# Designing a Minibinder Against a DUF3828 Domain Protein from Leeuwenhoekiella

The target is a DUF3828 domain-containing protein from Leeuwenhoekiella, and the sequence studied may be a single domain of it. "DUF" marks a domain of unknown function.

Target sequence: MKKAYFIVLLLAFNVAYSQENEQEKMISRFVLDLFDKSIDPEIVFDEYISTDQEDNLKASATKRKKLVIQIIKETRKNKKDNGWLIPNPEIRKLDDPKVFPYEEVKGLSEIQLQFNTSGEFKDRIYVLTNDKETEILQYFLMSEDKMKIKSFTLFVKAKNSGWFFQY

The site combines three kinds of surface. One helix presents Lys63, Arg64, Lys66, Leu67, Gln70, Ile71, Glu74 and Lys77, a mostly polar and charged face with a few greasy side chains. Strands contribute Phe155, Val156, Lys157, Ala158, Trp163 and Phe164. Loops add Asn56, Leu57, Lys58, Asp81, Gly83, Trp84, Gln114, Phe165, Gln166 and Tyr167.

The binder is an 85-residue minibinder that meets this site mainly through its helices 2 and 4.

Starting binder sequence: NLEEESLDVLDELVEAAGGEEIKQQFELMKLILEQFFQHSDNTKEDKAEILKELRGILKAYKKDPKAYTIKDAQKDFLAILKKFG

Predicted starting complex, target first:
């Protein structure tokens, strides 16, 4: 009885730990694949991006997919910038993108983000840092099940206010 | 309604665009503007100024898209979001 309960607890802990690292690894791979011209932008979209939430969106899922693919194409075109929606040129230079939960590293930025008052968003926000882990380069919102990226485009209205553009 | 008029300006830009790639960029701007209005607390006066600035983009692009390009429109659109956000 007690041995089986302990084994179940160990399995639950390992699953939770594995899931936390899974998002960081997935986003890190996404950043590499985003700039890899050998990978079809549609494959990048299909592997990494969620557009399943349509509650407040007027454009069809097919149209939104085309627009995200166009963002990926724009990001790849210019070595001096990544296009107008991923503006930090340092992201392209990362060989091993370092990704962390936002709550672990929010002190790296003067911007303390305020989102919807619901706590769910806080657990789904991840950030890409530079190699020295001194600066946040990009924000990511994961889907509710944390299996795909819901948004990699954050608009900041004020120093402590922002919203994720949802595709 | 001022928000709808602003979105209509983006529709006019889509129609004026000379290729599918540029059309998709203006369609992306429209989708962003829709969500901007959902997340902003703009006054009627701010919305009138947003509309005025968007009409300026439309006029400049239609006048000469080789001189005022999609890159200029993207820059000016982001400036509107920053100014009124």
């Amino acid at each position: 009885m007690k041995k089986a309960y302990f084994i179940v607890l160990l399995l639950a802990f390992n699953v939770a730990y594995s899931q936390e690292n899974e998002q960081e690894k997935m986003i890190s791979r996404f950043v590499l694949d985003l700039f890899d011209k050998s990978i079809d932008p549609e494959i990048v979209f299909d592997e990494y991006i969620s557009t399943d939430q349509e509650d407040n969106l007027k454009a069809s899922a097919t149209k939104r997919k085309k627009l995200v693919i166009q963002i990926i194409k724009e990001t790849r075109k210019n070595k001096k910038d990544n296009g107008w929606l991923i503006p930090n040129p340092e992201i392209r230079k990362l060989d091993d993108p370092k990704v962390f939960p936002y709550e672990e590293v929010k002190g790296l930025s003067e911007i303390q983000l305020q989102f919807n008052t619901s706590g769910e968003f806080k657990d789904r926000i991840y950030v890409l840092t530079n190699d020295k882990e001194t600066e946040i380069l990009q924000y990511f919102l994961m889907s509710e099940d944390k299996m795909k990226i819901k948004s990699f485009t954050l608009f900041v209205k004020a120093k402590n206010s922002g919203w994720f553009f949802q595709y | 309604n001022l928000e709808e008029e602003s979105l209509d300006v983006l529709d006019e830009l889509v129609e004026a665009a000379g290729g599918e790639e540029i059309k998709q960029q203006f369609e992306l701007m429209k989708l962003i503007l829709e969500q901007f209005f959902q997340h902003s607390d703009n006054t009627k006066e701010d919305k009138a100024e947003i509309l005025k600035e968007l009409r300026g983009i439309l006029k400049a692009y239609k006048k000469d898209p080789k001189a005022y390009t999609i890159k200029d429109a993207q820059k000016d659109f982001l400036a509107i979001l920053k100014k009124f956000g």

Structures and binding outcomes alike were computed from modelled interfaces, not measured. Each mutant was compared with the parent, meaning the best design so far.

## 1. E21N

The edit replaced the binder's Glu21, on helix 2, with asparagine. Glu21 lay against the target's Gln70 and formed a salt bridge with its Lys77.

With E21N in place, the binder plausibly bound the target about the same, and the parent was kept. Asn21 hydrogen-bonded to the target's Gln70 and Glu74 instead. Perhaps these polar contacts made up for the lost charge pair.

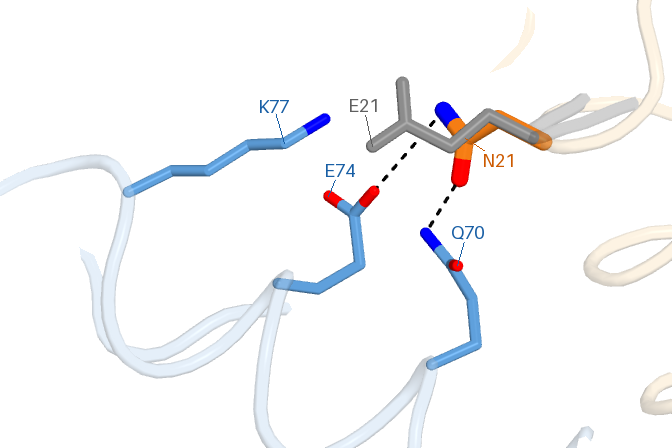
Close-up of E21N, with the old side chain in gray, the new one in orange, and the target's Gln70, Glu74 and Lys77 in blue. Throughout, dashed lines are the polar contacts of just the one model drawn; some don't hold up in repeat predictions, and the text doesn't count them.

## 2. L28W/Q74E

Two edits were made together. Leu28, on helix 2, sat among the target's Ile71, Trp84, Leu85 and Phe165, while Gln74, on helix 4, rested on Trp84.

Predicted binding affinity following L28W/Q74E turned out lower, so the parent stayed. Trp28 kept every contact of the leucine and added the target's Leu67, and Glu74 still touched Trp84. Elsewhere, the binder's Gln25 lost its hydrogen bond to Trp84 and Leu81 its packing on Phe155. The larger tryptophan may have disturbed its neighbors, but the two edits cannot be separated.

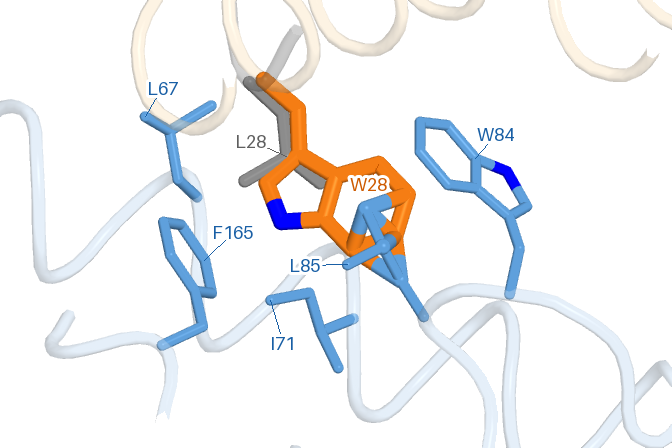
Close-up of L28W with the target's Leu67, Ile71, Trp84, Leu85 and Phe165.

## 3. I32A

Ile32, on helix 2 of the binder, packed against three aromatic residues of the target: Trp84, Phe155 and Phe165. The edit cut it back to alanine.

Where I32A was made, this binder's predicted affinity climbed, and the mutant became the new parent. The contacts alone do not explain the gain: Ala32 touched only Phe165, and the binder's Leu28 lost its packing on the target's Trp84 and Leu85. One inference is that the smaller side chain relieved crowding.

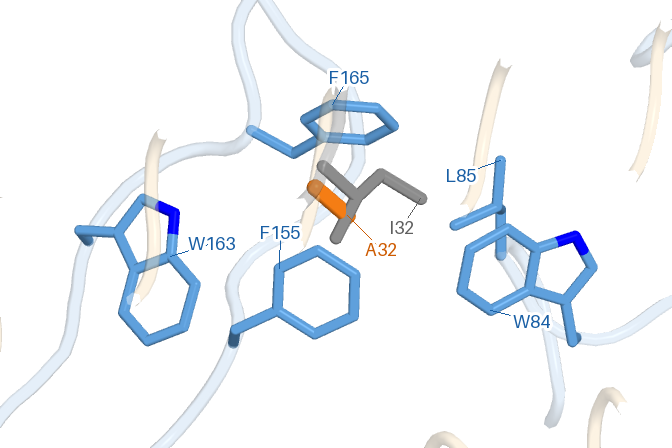
Close-up of I32A with the target's Trp84, Leu85, Phe155, Trp163 and Phe165.

## 4. M29L/A32H

Both edits fell on helix 2. Met29 packed on the target's Trp84, and Ala32, inherited from the new parent, on Phe165.

With M29L/A32H, the predicted association of this binder with the target seemed to deteriorate severely, and the parent was retained. Leu29 still met Trp84, and His32 reached Trp84, Phe155 and Phe165. The binder's Leu28 also regained Trp84. Against that, Glu21 lost Gln70, Gln24 lost Leu67, and the backbone of His39 lost its hydrogen bond to Lys157. A bulkier, polar side chain at 32 may have been poorly accommodated, though M29L could share the blame.

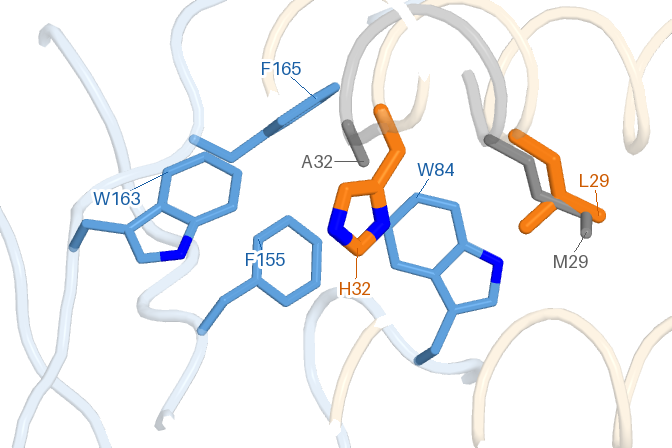
Close-up of M29L/A32H with the target's Trp84, Phe155, Trp163 and Phe165.

## 5. M29I/L31M

This pair of edits changed two greasy residues on helix 2. Met29 lay against the target's Trp84, and Leu31 against Phe165 and Tyr167.

In silico, the M29I/L31M variant's affinity improved over the parent, and both edits were carried forward. Ile29 kept Trp84. Met31 kept both of its aromatic partners and added the target's Arg64, while the side chain of the binder's Gln38 gained a hydrogen bond to the backbone of Asn56. The longer methionine may have helped by covering more surface, but the pair was never split.

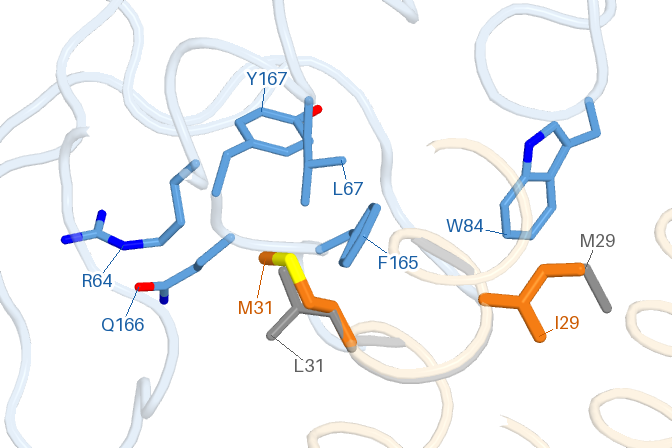
Close-up of M29I/L31M with the target's Arg64, Leu67, Trp84, Phe165, Gln166 and Tyr167.

## 6. F77Y/G85A

Phe77, on helix 4, packed on the target's Trp84. Gly85, at the binder's C-terminal end, made only marginal contact with Lys157 and Ala158.

With F77Y/G85A in place, the binder plausibly bound the target much worse, and the parent stood. Tyr77 held no lasting contact, although Ala85 packed on Phe155. Binder residues Ala32, Asp41 and Asn42 picked up contacts with Trp84 or Lys157, while Glu21 lost Gln70 and Lys77, and Gln24 lost Leu67. The tyrosine's added hydroxyl may have suited the greasy setting poorly, but either edit could be responsible.

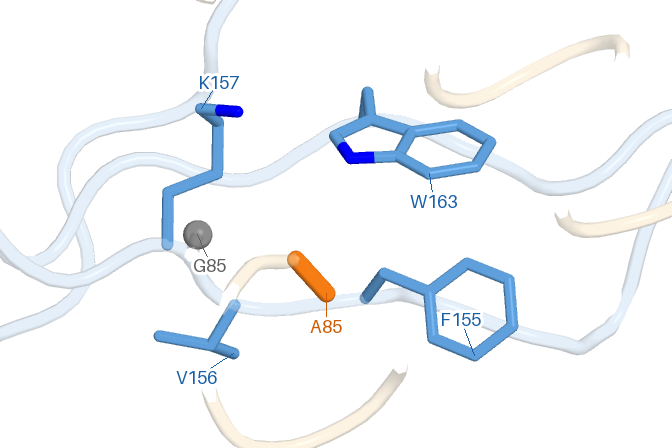
Close-up of G85A with the target's Phe155, Val156, Lys157 and Trp163.

## 7. S40I/K71R

Ser40, in a loop, only grazed the target's Lys157. Lys71, on helix 4, formed a salt bridge with Asp81. The edits made them isoleucine and arginine.

Predicted binding affinity following S40I/K71R turned out essentially unchanged, and the parent was not replaced. Arg71 preserved the salt bridge, as its positive charge would suggest, and Ile40 only brushed Trp163. The binder's Gln25 and Ala32 gained Gln70 and Trp84, while Gln38 and the backbone of His39 lost their hydrogen bonds to Asn56 and Lys157.

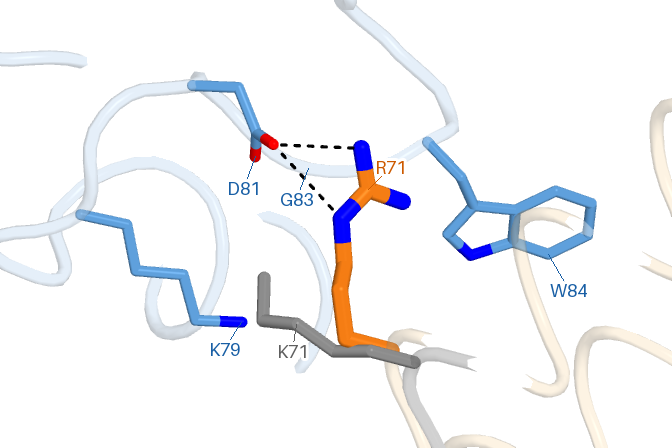
Close-up of K71R with the target's Lys79, Asp81, Gly83 and Trp84.

## 8. E21K/S40Y

The first edit reversed the charge of Glu21, which packed on the target's Gln70 and paired with Lys77. The second put tyrosine at Ser40, which sat at the margin of Lys157.

Where E21K/S40Y was made, this binder's predicted affinity slipped, and the parent was kept. Lys21 still lay on Gln70 but had no salt bridge, and Tyr40 packed on Lys157 and Trp163. The backbone hydrogen bond from His39 to Lys157 disappeared. Placing a positive charge near the target's Lys77 is a plausible cause, though S40Y cannot be excluded.

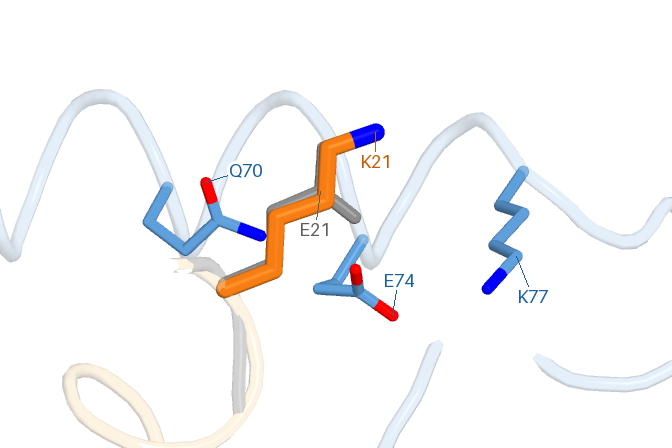
Close-up of E21K with the target's Gln70, Glu74 and Lys77.

## 9. I29R

This single edit put arginine in place of the binder's Ile29, which packed on the target's Trp84.

With I29R, the predicted association of this binder with the target seemed to deteriorate badly, and the parent remained. Arg29 still touched Trp84, and Ala32 now did too, but Glu21 lost both Gln70 and Lys77, and Gln24 lost Leu67. A charged side chain was probably a poor substitute for a greasy one here, even with the contact to Trp84 intact.

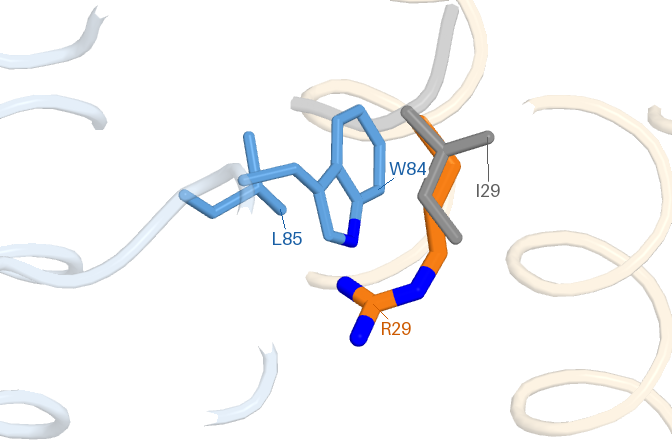
Close-up of I29R with the target's Trp84 and Leu85.

## 10. Q24Y

Gln24, on helix 2 of the binder, packed on the target's Leu67 and Gln70. The edit made it tyrosine.

In silico, the Q24Y variant's affinity was on par with the parent's, so the parent was unchanged. Tyr24 kept both contacts, while Glu21 lost its packing on Gln70. Tyrosine has both an aromatic ring and a polar hydroxyl, which may be why it was tolerated beside one greasy and one polar residue.

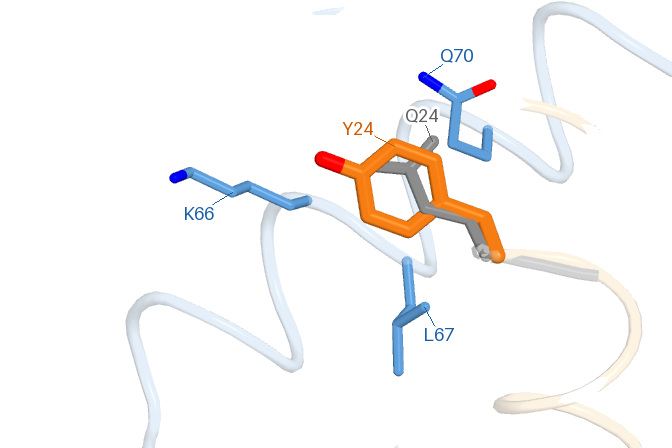
Close-up of Q24Y with the target's Lys66, Leu67 and Gln70.

## 11. I29G/Q35D

Ile29 packed on the target's Trp84. Gln35, also on helix 2, lay among Leu57, Trp163, Phe165 and Gln166, and its side chain hydrogen-bonded to the backbone of Gln166. The edits introduced glycine and aspartate.

With I29G/Q35D in place, the binder plausibly bound the target far worse, and the parent stayed. Neither new residue could be placed reliably in the model, so no contacts can be read from it. Glycine offers no side chain to cover Trp84, and aspartate is shorter than glutamine and charged; either change could have hurt.

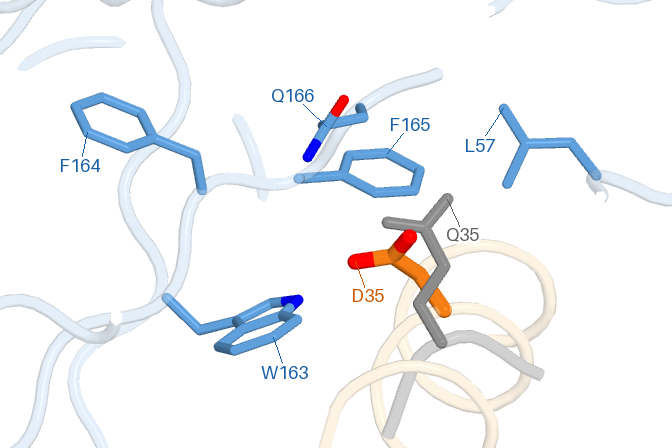
Close-up of Q35D with the target's Leu57, Trp163, Phe164, Phe165 and Gln166.

## 12. A32Y/L78I

Ala32 packed on the target's Phe155 and Phe165, and Leu78, on helix 4, on Trp84 and Phe155. The edits installed tyrosine and isoleucine.

Predicted binding affinity following A32Y/L78I turned out lower, and the parent was retained. Tyr32 touched Trp84, Phe155 and Trp163 but not Phe165, and Ile78 kept only Trp84. Leu28 gained Trp84, and the backbone of Gln24 gained a hydrogen bond to Gln70, but Gln24 lost Leu67 and Glu21 lost both its partners. Tyrosine's bulk at 32 is a likely problem, with L78I a possible contributor.

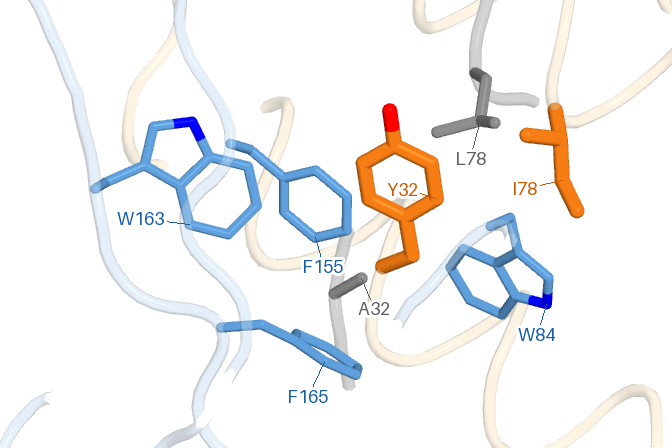
Close-up of A32Y/L78I with the target's Trp84, Phe155, Trp163 and Phe165.

## 13. E21Y/Q35K

Here Glu21, with its packing on the target's Gln70 and salt bridge to Lys77, became tyrosine. Gln35, with its contacts to Leu57, Trp163, Phe165 and Gln166 and its hydrogen bond to the backbone of Gln166, became lysine.

Where E21Y/Q35K was made, this binder's predicted affinity slipped a long way, and the parent held. The model settled on no dependable position for either residue. Lysine's charge may have fitted poorly among the aromatic residues around 35, but the loss of Glu21 was tested at the same time.

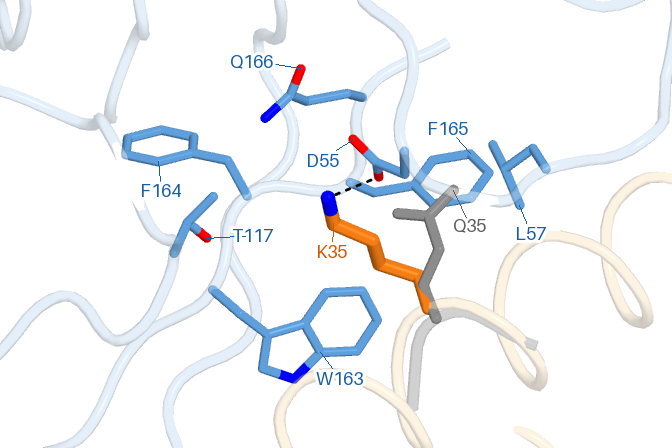
Close-up of Q35K with the target's Asp55, Leu57, Thr117, Trp163, Phe164, Phe165 and Gln166.

## 14. I29F/Q38N

Ile29 packed on the target's Trp84. Gln38, farther along helix 2, packed on Asn56 and hydrogen-bonded through its side chain to that residue's backbone. The edits made them phenylalanine and asparagine.

With I29F/Q38N, the predicted association of this binder with the target seemed to deteriorate greatly, and the parent was kept. Phe29 merely skimmed Trp84, and Asn38 made no stable contact. Glu21 lost Gln70, and Lys71 lost its salt bridge to Asp81. The larger phenylalanine may not have fitted, and the shorter asparagine may have fallen short; the result does not say which mattered more.

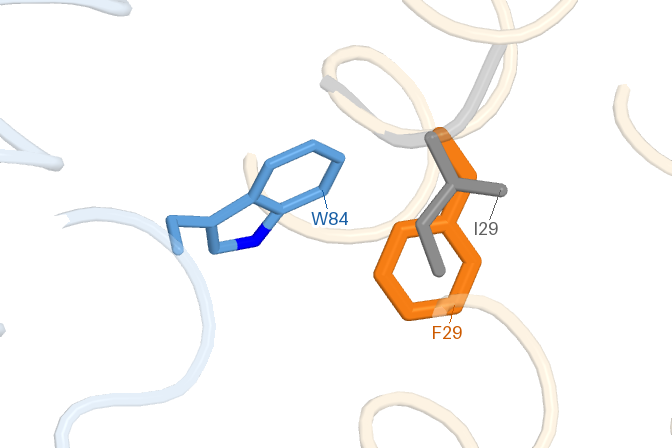
Close-up of I29F with the target's Trp84.

## 15. H39N/L81F

His39, near the end of helix 2, packed on the target's Trp163 and hydrogen-bonded to Lys157 through its backbone. Leu81, on helix 4, packed on Phe155. The edits made them asparagine and phenylalanine.

In silico, the H39N/L81F variant's affinity improved over the parent, and the mutant took its place. Asn39 kept its contacts and added a backbone hydrogen bond to Gln114. Phe81 packed on both Phe155 and Trp163, and the backbones of Phe81, Lys82 and Phe84 hydrogen-bonded to that of Ala158. Phe36 gained Lys157, while Glu21, Gln35 and Gln38 each lost a contact. The larger aromatic ring at 81 may have helped by covering more of the target's aromatic surface, but H39N was not tested alone.

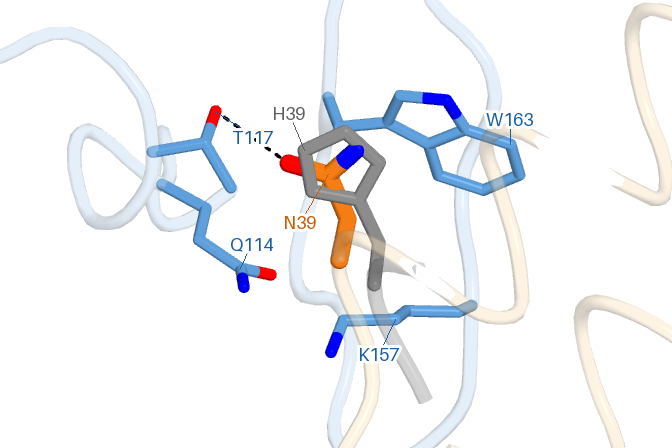
Close-up of H39N with the target's Gln114, Thr117, Lys157 and Trp163.

## The best design

The best design overall was this last mutant, carrying M29I/L31M/I32A/H39N/L81F. It was predicted to bind far better than the starting binder, through a confidently modelled interface.

Final binder sequence: NLEEESLDVLDELVEAAGGEEIKQQFELIKMALEQFFQNSDNTKEDKAEILKELRGILKAYKKDPKAYTIKDAQKDFLAIFKKFG

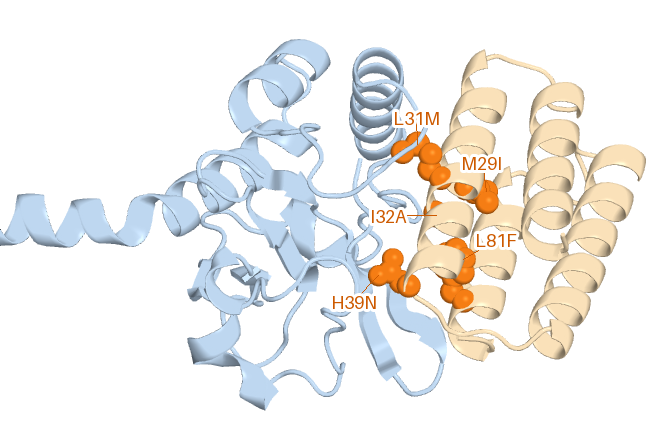
The whole final complex, with the target in pale blue, the binder in pale orange, and the side chains that differ from the start as orange spheres.

## What this target wants from a binder

The predictions favor a helix 2 that is greasy but closely fitted where it meets the target's Trp84 and Phe165. Position 29 favors isoleucine: arginine alone was strongly disfavored, and glycine and phenylalanine fared badly in pairs. Position 32 favors small alanine, which won on its own; histidine and tyrosine both accompanied losses. Leucine at 28 and methionine at 31 look suitable, with less certainty.

Around these positions, polarity and charge matter. Gln35 is best kept, since both charged replacements came with large predicted losses, though never alone. At 21, glutamate or asparagine serves beside the target's Lys77, while lysine is doubtful. Position 24 accepts glutamine or tyrosine, and position 71 appears to need a positive charge facing Asp81.

On helix 4, the predictions favor greasy side chains: phenylalanine at 81, in company with Asn39, against Phe155 and Trp163, and, more tentatively, the original Phe77 and Leu78. What to avoid is charge against Trp84, bulk at 32, and the assumption that more contacts mean tighter binding: I32A removed contacts and was still predicted to improve the binder.